Biochemist: One residue stands out on this target: an aspartate in a loop, surrounded by prolines and greasy side chains. The target is a nitroreductase family deazaflavin-dependent oxidoreductase from Actinomycetota, and the binder is a 65-residue minibinder. How does the starting design meet that surface?
The target sequence is MPMPKWWGHVNKRVFNPLTMALGKSPVLIHVGRVSGATYRTPLDAHPVDGGYLFILVYGSGSDWVRNVLAAGGARLRVDGREVELAAPRLLGEAEAFRALSEEVTRPPRLLRITEFLRMDLVTA
The starting binder sequence is EEDRRRRKRELLDEYREAAERIMDEYGARNKDPPEFLLRVYLESDEPFSLDTFAKWLRLFILQRQ

In silico complex, binder last:
Amino acid sequence: MPMPKWWGHVNKRVFNPLTMALGKSPVLIHVGRVSGATYRTPLDAHPVDGGYLFILVYGSGSDWVRNVLAAGGARLRVDGREVELAAPRLLGEAEAFRALSEEVTRPPRLLRITEFLRMDLVTA
Amino acid sequence: EEDRRRRKRELLDEYREAAERIMDEYGARNKDPPEFLLRVYLESDEPFSLDTFAKWLRLFILQRQ
């Protein structure tokens, strides 16, 4: 059986499936830009006006981010429901934290997390 | 000098133990923790608390794909 590409080929670890099975984090559902297959990536999704914002700990070069940008969106399972997101765009730290609530802790500077992704809810 | 080096060793061991516990919790017990995160935390002039370290390590584990 071929391995799903959301592991980045080295991603044979069990922790992503366990996290999704436990339902403890939001899950981004995105389409592989090469394979066309559906992948699921657990993450934190921060509510912002009209959508969600994501902290990119591996930056915009990670597979899930590239998939979202290529597809022009993704679906998000959050708070027991599934929503459709569109208009993905990368943000720097200043713009991201202007949109985020004050409760959201900035990444420590030495982690060098400088990229953020924002997407808008698709209205019916 | 010598106190600083001893302090760094103690912090490294403490953070490594926390990272191993988190990796076990997420079903990755036979993997090494991200050494980059450990070095960043230890090279800071003011290392972050274990709770802060654990929070960000979790996110690195989740988004590793």

Structural biologist: The aspartate is the target's D44, and the binder's R58 forms a salt bridge with it. R58 sits on helix 3, which carries most of the interface. There, W56 packs against the target's I55, V57, P107, P108, L111 and I113, and the side chain of Q63 hydrogen-bonds to the backbone of I55 and V57. Helix 2 and the loop after it add V40 and F48. The structures and the binding outcomes are all computed; nobody has measured any of them.

Biochemist: Take V40L/L62Y first. V40 is on helix 2 and L62 on helix 3. What happens?

Structural biologist: Predicted binding is reduced, so the starting design stays the best so far. V40 packs on the target's L110 and L111, and L62 on P42. The variant has no reliable modelled placement, so its new contacts can't be read. Tyrosine's bulk and hydroxyl may suit the spot by P42 poorly, but V40L could equally be at fault.

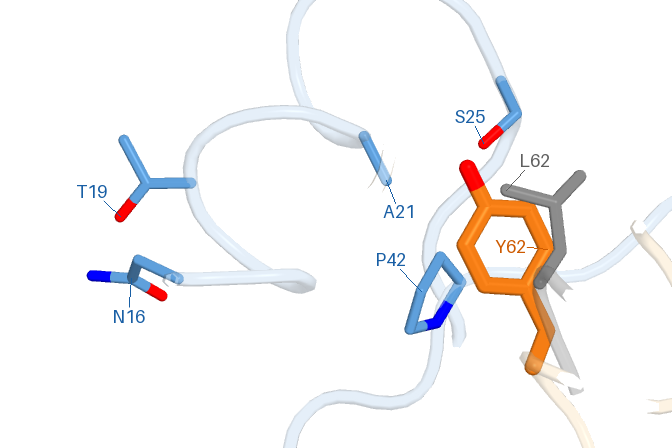
Close-up of L62Y, with the old side chain in gray, the new one in orange and target residues N16, T19, A21, S25 and P42 in blue. In every panel, a dashed line is a polar contact in that particular model; the description keeps to bonds found in a majority of the models.

Biochemist: Next, E43Q/K55N/L59V on the same design: one replacement on helix 2 and two on helix 3.

Structural biologist: This variant is predicted to bind more weakly and is dropped. L59 packs on the target's D44 and V57, while E43 and K55 only graze L110 and T105. The model again gives no dependable pose. Valine is smaller than leucine and might fill less of the space by V57, though the three changes can't be separated.

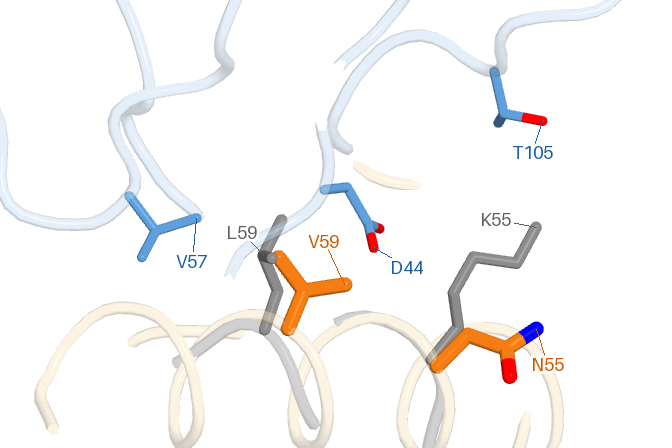
Close-up of L59V and K55N, laid onto the earlier design's pose, with target residues D44, V57 and T105.

Biochemist: What about F48I/F60L, which trims two aromatic rings, one in the loop and one on helix 3?

Structural biologist: The pair is predicted to be damaging, so both phenylalanines stay. F48 packs on the target's P108. F60 packs on V57, Y58 and I113, and its backbone hydrogen-bonds to Y58. Losing two rings could cost nonpolar contact, but the variant's placement is too uncertain to show where.

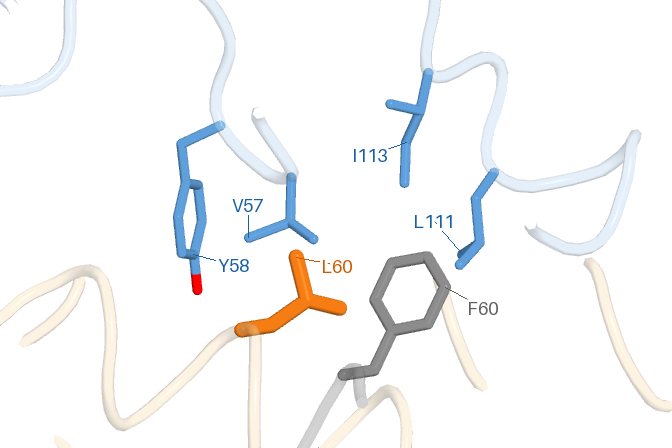
Close-up of F60L, with target residues V57, Y58, L111 and I113.

Biochemist: Now the arginine facing D44. The variant is G27E/R58S, with G27 in a loop.

Structural biologist: Predicted binding is reduced, and the best design so far is unchanged. R58 makes the salt bridge with the target's D44, and G27 lies close to F15 without real packing. Serine has no charge to pair with the aspartate, which is a likely reason, though G27E may contribute and no trustworthy pose settles it.

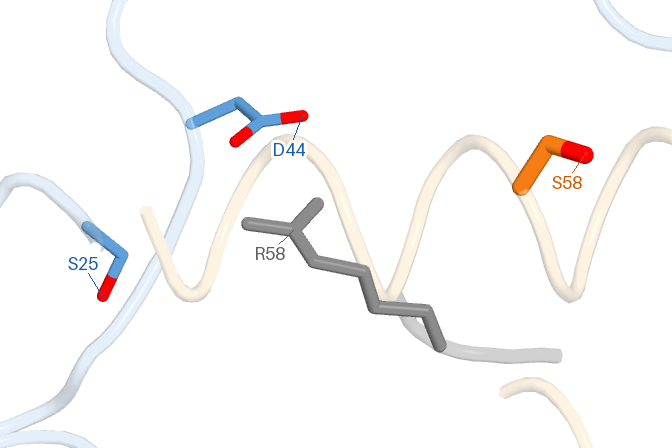
Close-up of R58S, laid onto the earlier design's pose, with target residues S25 and D44.

Biochemist: Y41F/L62F/Q65M makes three positions more greasy or more aromatic. Does that pay?

Structural biologist: It is predicted to be tolerated, with binding about the same, so it isn't carried forward. F41 now packs on the target's P108, M65 on F15, and F62 keeps L62's contact with P42. Q63 also reaches W64. Against that, the binder shifts, R58 loses its salt bridge with D44, and F60 leaves I113. The nonpolar gains may roughly offset those losses.

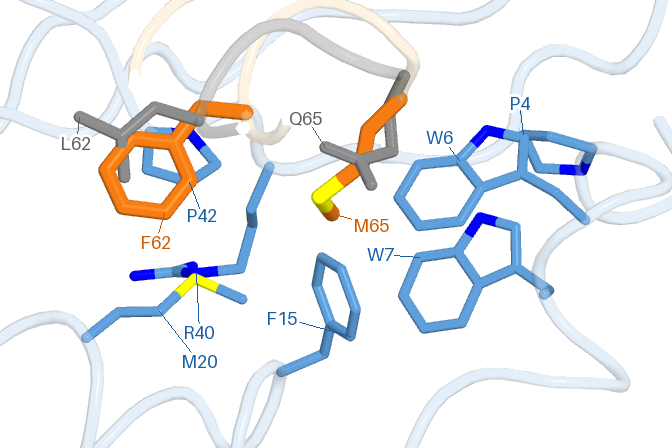
Close-up of Q65M and L62F, with target residues P4, W6, W7, F15, M20, R40 and P42.

Biochemist: Then K55R/R58Y, both on helix 3. One keeps its charge and the other swaps charge for a ring.

Structural biologist: The variant is predicted to impair binding, and R58 stays. Before the change, R58 pairs with the target's D44 and K55 sits near T105. Tyrosine can't supply the positive charge, which fits the result for R58S, but here too the partner replacement clouds the reading and the pose is unclear.

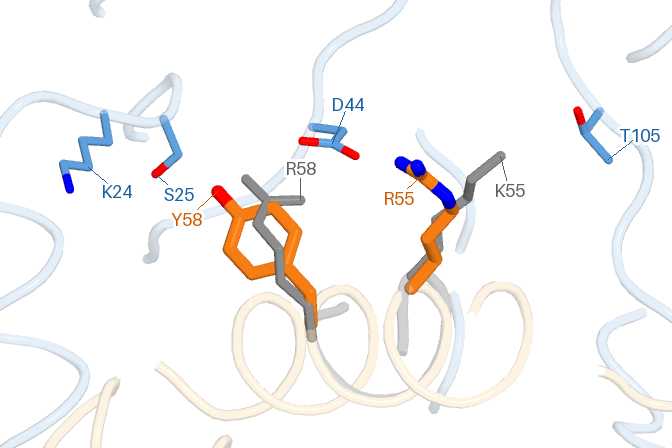
Close-up of R58Y and K55R, laid onto the earlier design's pose, with target residues K24, S25, D44 and T105.

Biochemist: F48I returns in F48I/D51K/R64G, with D51 and R64 on helix 3.

Structural biologist: Predicted binding is essentially unchanged, so the starting design remains the reference. I48 now only skims the target's P108, G64 gives up most of R64's packing on Y58, and position 51 has no lasting contact either way. The salt bridge from R58 to D44 disappears as well. The contacts alone don't explain why so much loss costs so little.

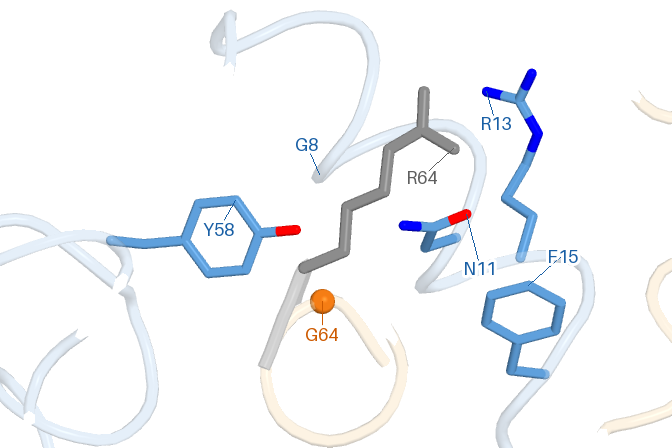
Close-up of R64G, with target residues G8, N11, R13, F15 and Y58.

Biochemist: L59G/L62F/Q63H changes three helix 3 residues that all touch the target.

Structural biologist: It is predicted to be damaging and goes no further. L59 packs on the target's D44 and V57, L62 on P42, and Q63 packs on V57 and Y58 besides hydrogen-bonding to the backbone of I55 and V57. Glycine removes L59's side chain entirely, a plausible cost. L62F looks a less likely culprit, since it is tolerated in Y41F/L62F/Q65M, but the modelled pose is unreliable.

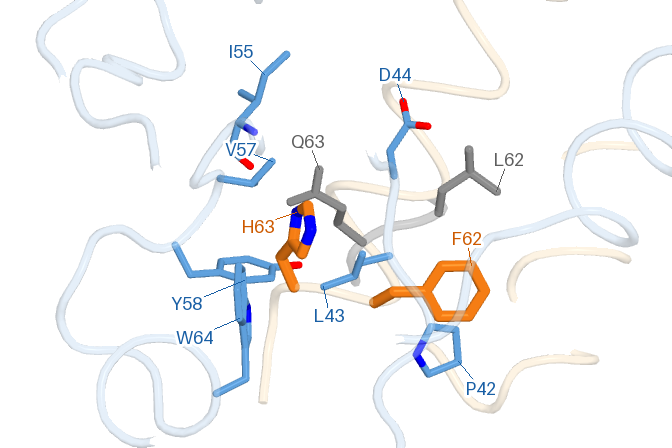
Close-up of Q63H and L62F, with target residues P42, L43, D44, I55, V57, Y58 and W64.

Biochemist: L59Q/F60L puts a polar side chain beside D44 and a smaller greasy one next to it.

Structural biologist: Predicted binding is greatly improved, and this variant becomes the best design so far. Q59 hydrogen-bonds to the target's D44 and still packs on it. L60 keeps V57, Y58 and the backbone hydrogen bond to Y58, but loses I113. After a shift, the side chain of E46 hydrogen-bonds to the backbone of R109, while R58's salt bridge and V40's contact with L111 are lost. A polar group probably suits the aspartate better than leucine does, though the pair is tested together.

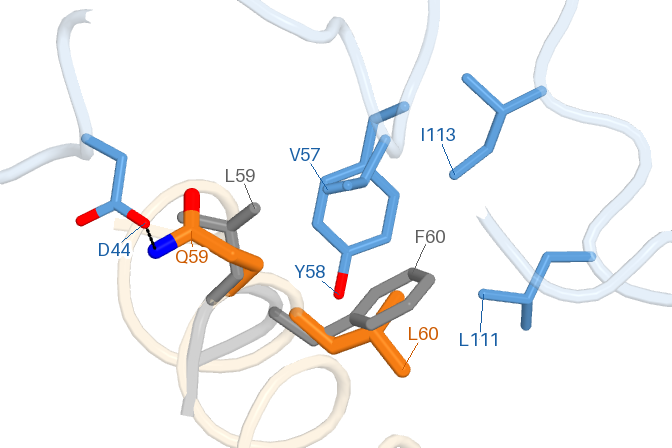
Close-up of F60L and L59Q, with target residues D44, V57, Y58, L111 and I113.

Biochemist: From that design, E43S/E46N/Q63A alters helix 2, the loop and helix 3.

Structural biologist: It is predicted to bind far more weakly, so Q59 and L60 continue with E43, E46 and Q63 in place. E46 and Q63 both hydrogen-bond to target backbone, at R109 and at I55 and V57. Alanine can't make Q63's side-chain hydrogen bonds, which may explain part of the drop, but the variant has no clear pose and its changes aren't isolated.

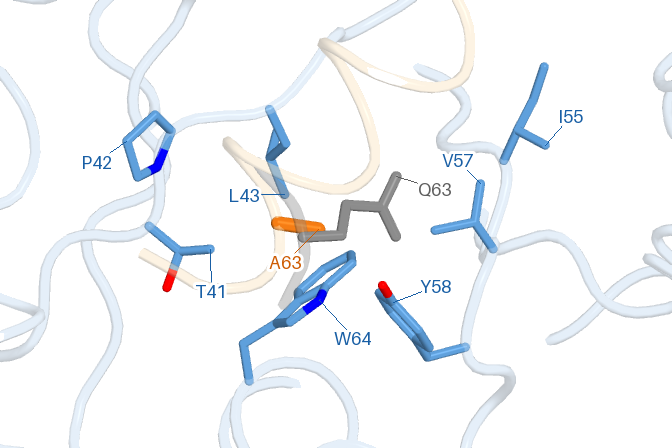
Close-up of Q63A, laid onto the earlier design's pose, with target residues T41, P42, L43, I55, V57, Y58 and W64.

Biochemist: E25R/F48I reverses a charge on helix 1 and brings back the isoleucine.

Structural biologist: Predicted binding is strongly reduced, and the variant is set aside. Yet R25 comes near the target's L22, where E25 has no stable contact. I48 packs on P108 as F48 does, and R58 regains its salt bridge with D44. Nothing in these contacts accounts for the fall.

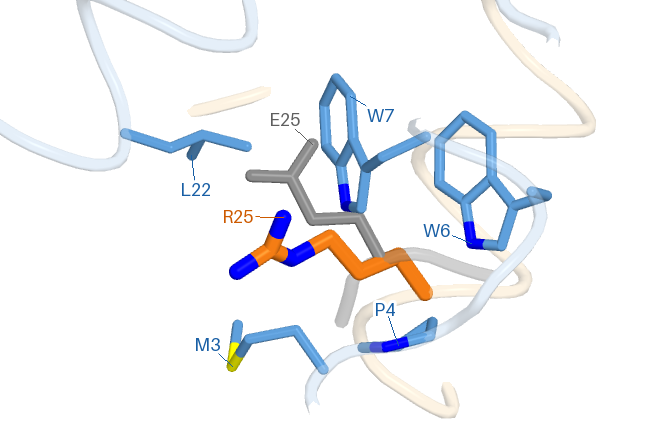
Close-up of E25R, with the old binder laid onto the new pose and target residues M3, P4, W6, W7 and L22.

Biochemist: V40I/S44D/L62M makes two conservative swaps and adds an acid in the loop.

Structural biologist: The combination is predicted to be severely damaging, so it is not kept. I40 still packs on the target's L110 and M62 on P42, and Q63 gains L43. However, D44 of the binder loses S44's slight contact with L110, L37 leaves L111, and E46 loses its hydrogen bond to the backbone of R109. Those last two losses may matter more than the swaps at 40 and 62.

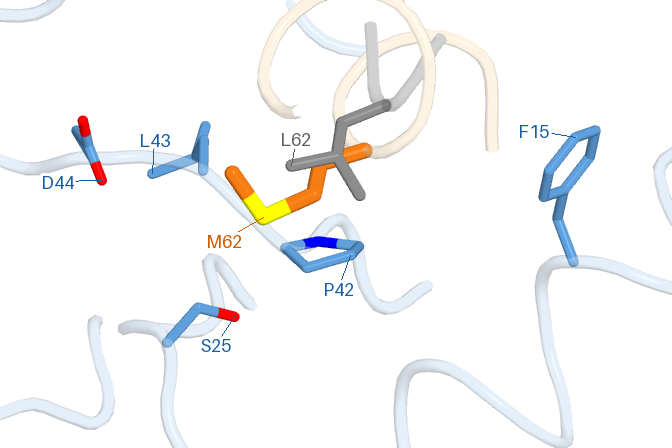
Close-up of L62M, with target residues F15, S25, P42, L43 and D44.

Biochemist: Q59L/R64K restores the original leucine at 59 while keeping a positive charge at 64.

Structural biologist: Predicted binding falls sharply, and Q59 stays. L59 still packs on the target's D44 but makes no hydrogen bond to it, whereas K64 packs on Y58 much as R64 does. The lost polar contact is the likelier reason, although R64K isn't tested alone.

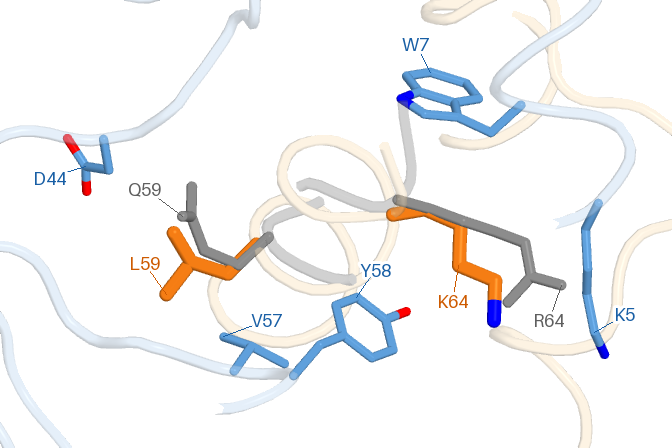
Close-up of Q59L and R64K, with target residues K5, W7, D44, V57 and Y58.

Biochemist: And E25L/L60Y, which puts an aromatic back at position 60?

Structural biologist: It is predicted to be heavily damaging, so L60 and E25 remain. Y60 keeps the packing on the target's V57 and Y58 and the backbone hydrogen bond to Y58. Elsewhere, A18, I22 and L50 pick up W7, F15 and W6, while E46 loses its hydrogen bond to R109's backbone. The shifted pose may be a poorer one overall, but the contacts don't settle it.

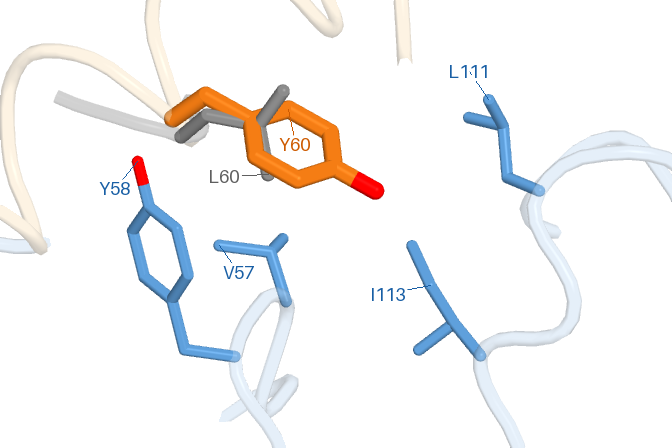
Close-up of L60Y, with the old binder laid onto the new pose and target residues V57, Y58, L111 and I113.

Biochemist: Y26W/E43Q enlarges a ring on helix 1 and neutralizes an acid on helix 2.

Structural biologist: Predicted binding is much reduced, and neither replacement is adopted. Y26 and E43 make only light contact with the target's T19 and L110. Tryptophan may simply be too large near T19, but no convincing pose shows it, and E43Q is an alternative cause.

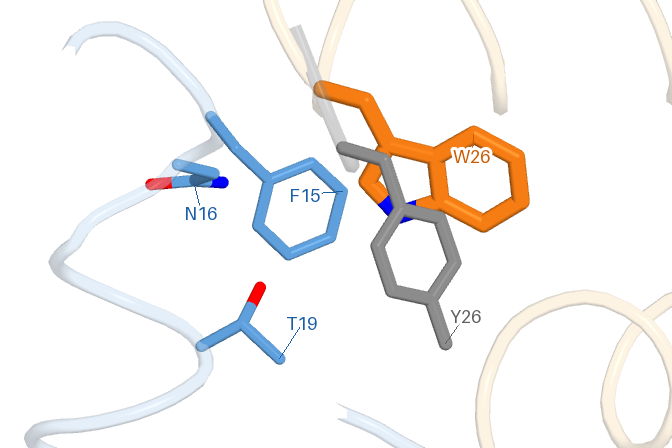
Close-up of Y26W, laid onto the earlier design's pose, with target residues F15, N16 and T19.

Biochemist: E25D/I61K shortens one acid on helix 1 and places a lysine on helix 3.

Structural biologist: This is predicted to bind far more weakly, so I61 stays. I61 brushes the target's F15, and E25 has no steady contact. A charged lysine in place of a nonpolar residue near an aromatic ring is a reasonable suspect, though the variant's pose is not dependable.

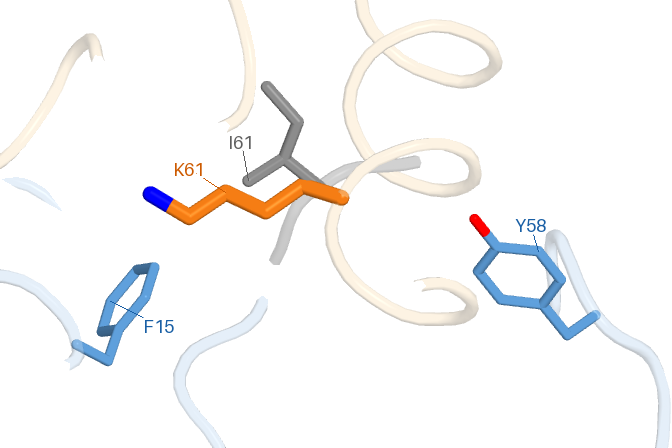
Close-up of I61K, laid onto the earlier design's pose, with target residues F15 and Y58.

Biochemist: L37M/L62M swaps leucine for methionine on helices 2 and 3.

Structural biologist: The pair is predicted to be advantageous, and the best design so far now carries M37 and M62 alongside Q59 and L60. M37 keeps the target's L111, while M62 holds P42 and adds L43. V40 also packs on L111, T52 on P108 and Q63 on L43. Methionine's flexible, nonpolar side chain may adapt well here, but the two share the credit.

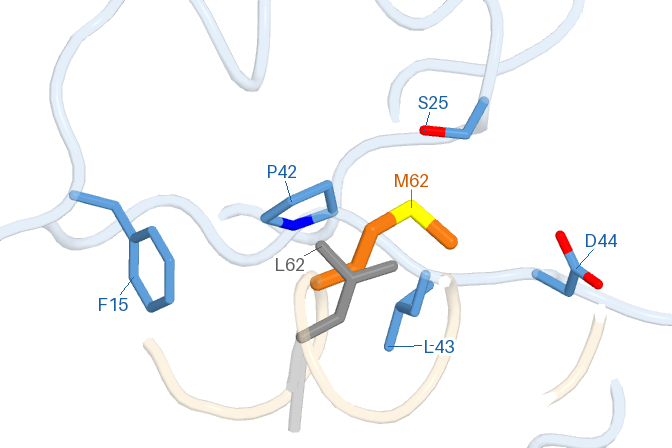
Close-up of L62M, with target residues F15, S25, P42, L43 and D44.

Biochemist: E17R/Y26Q/K55V then touches helix 1 twice and helix 3 once.

Structural biologist: It is predicted to impair binding badly and is rejected. Y26 packs on the target's T19, but Q26 has no lasting contact, and position 17 has none before or after. V55 trades K55's hydrogen bond to T105 for packing on it. T52 and W56 also pack on T105, and W56 hydrogen-bonds to R106's backbone, while E46 leaves R109. Losing Y26's aromatic ring may outweigh those gains.

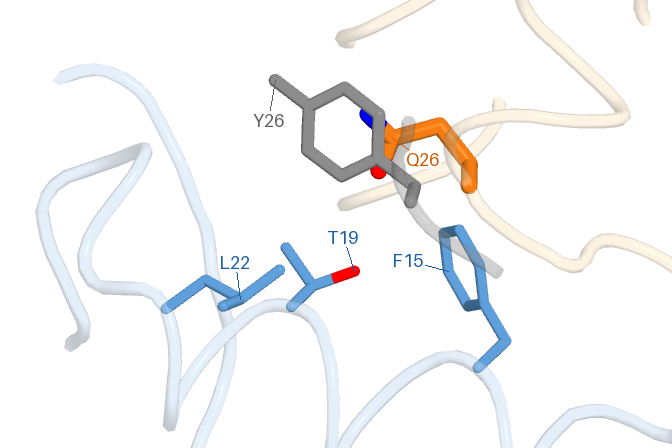
Close-up of Y26Q, with target residues F15, T19 and L22.

Biochemist: Finally, E25R/F48I/K55V combines three replacements already seen in other company.

Structural biologist: Predicted binding is improved, and all three are carried forward. R25 lies near the target's A21 and L22, I48 keeps P108, and V55 packs on T105 in place of K55's hydrogen bond. E46 gains P108, and T52 and W56 gain T105. Valine may suit this largely nonpolar patch, but E25R/F48I fails without K55V in an earlier background, so the benefit belongs to the set.

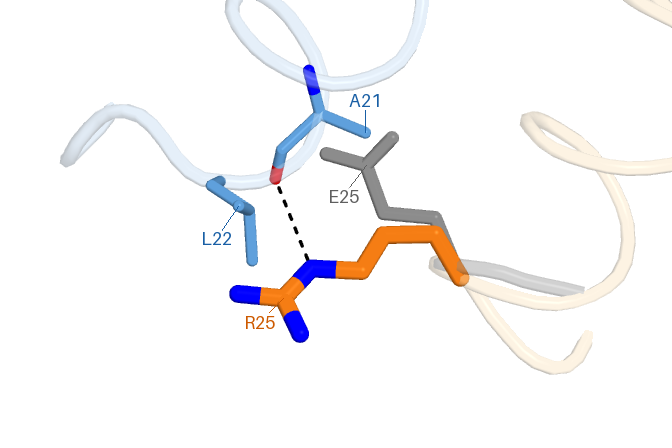
Close-up of E25R, with the old binder laid onto the new pose and target residues A21 and L22.

Biochemist: Which design is the overall best?

Structural biologist: It is this last variant, predicted to bind far more tightly than the starting design. It carries E25R, L37M, F48I, K55V, L59Q, F60L and L62M, and its modelled interface is confident, with R58's salt bridge to the target's D44 present.
The final binder sequence is EEDRRRRKRELLDEYREAAERIMDRYGARNKDPPEFMLRVYLESDEPISLDTFAVWLRQLIMQRQ

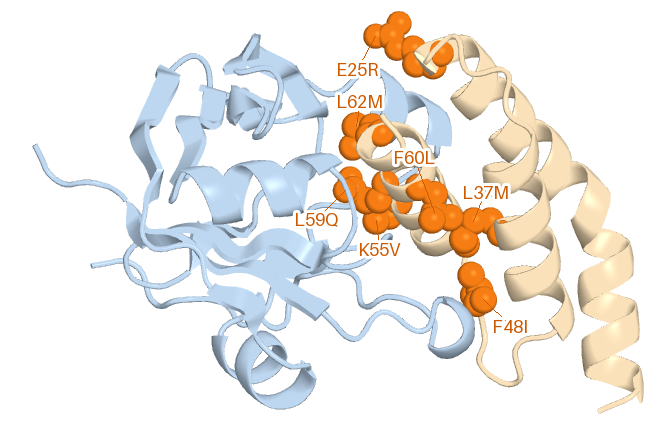
The whole final complex, with the target in pale blue, the binder in pale orange and the side chains that differ from the start as orange spheres.

Biochemist: So what does this target want from a binder?

Structural biologist: The predictions favor a helix 3 that mixes greasy and polar side chains. W56 is the nonpolar anchor over I55, V57, the prolines, L111 and I113, although no variant tests it. Beside D44, position 59 favors a glutamine: valine and glycine appear only in weaker variants, and going back to leucine coincides with a steep loss. R58 is best kept positive, since serine and tyrosine both accompany losses, yet some variants hold up without its salt bridge.

Q63 is worth keeping for its hydrogen bonds to the target's backbone. Position 60 favors leucine alongside Q59, and position 62 a flexible nonpolar residue such as methionine, though each also appears in a failed combination. On helix 2, V40 and M37 should stay nonpolar against L110 and L111. In the loop, E46 offers a hydrogen bond to R109's backbone, and I48 can cover P108.

What to avoid, with the doubt that shared edits bring, is uncharged replacements at 58, a lysine at 61, and either tryptophan or glutamine at 26. Position 25 is a caution: arginine there accompanies both a large loss and a gain, so its value seems to depend on the rest of the design.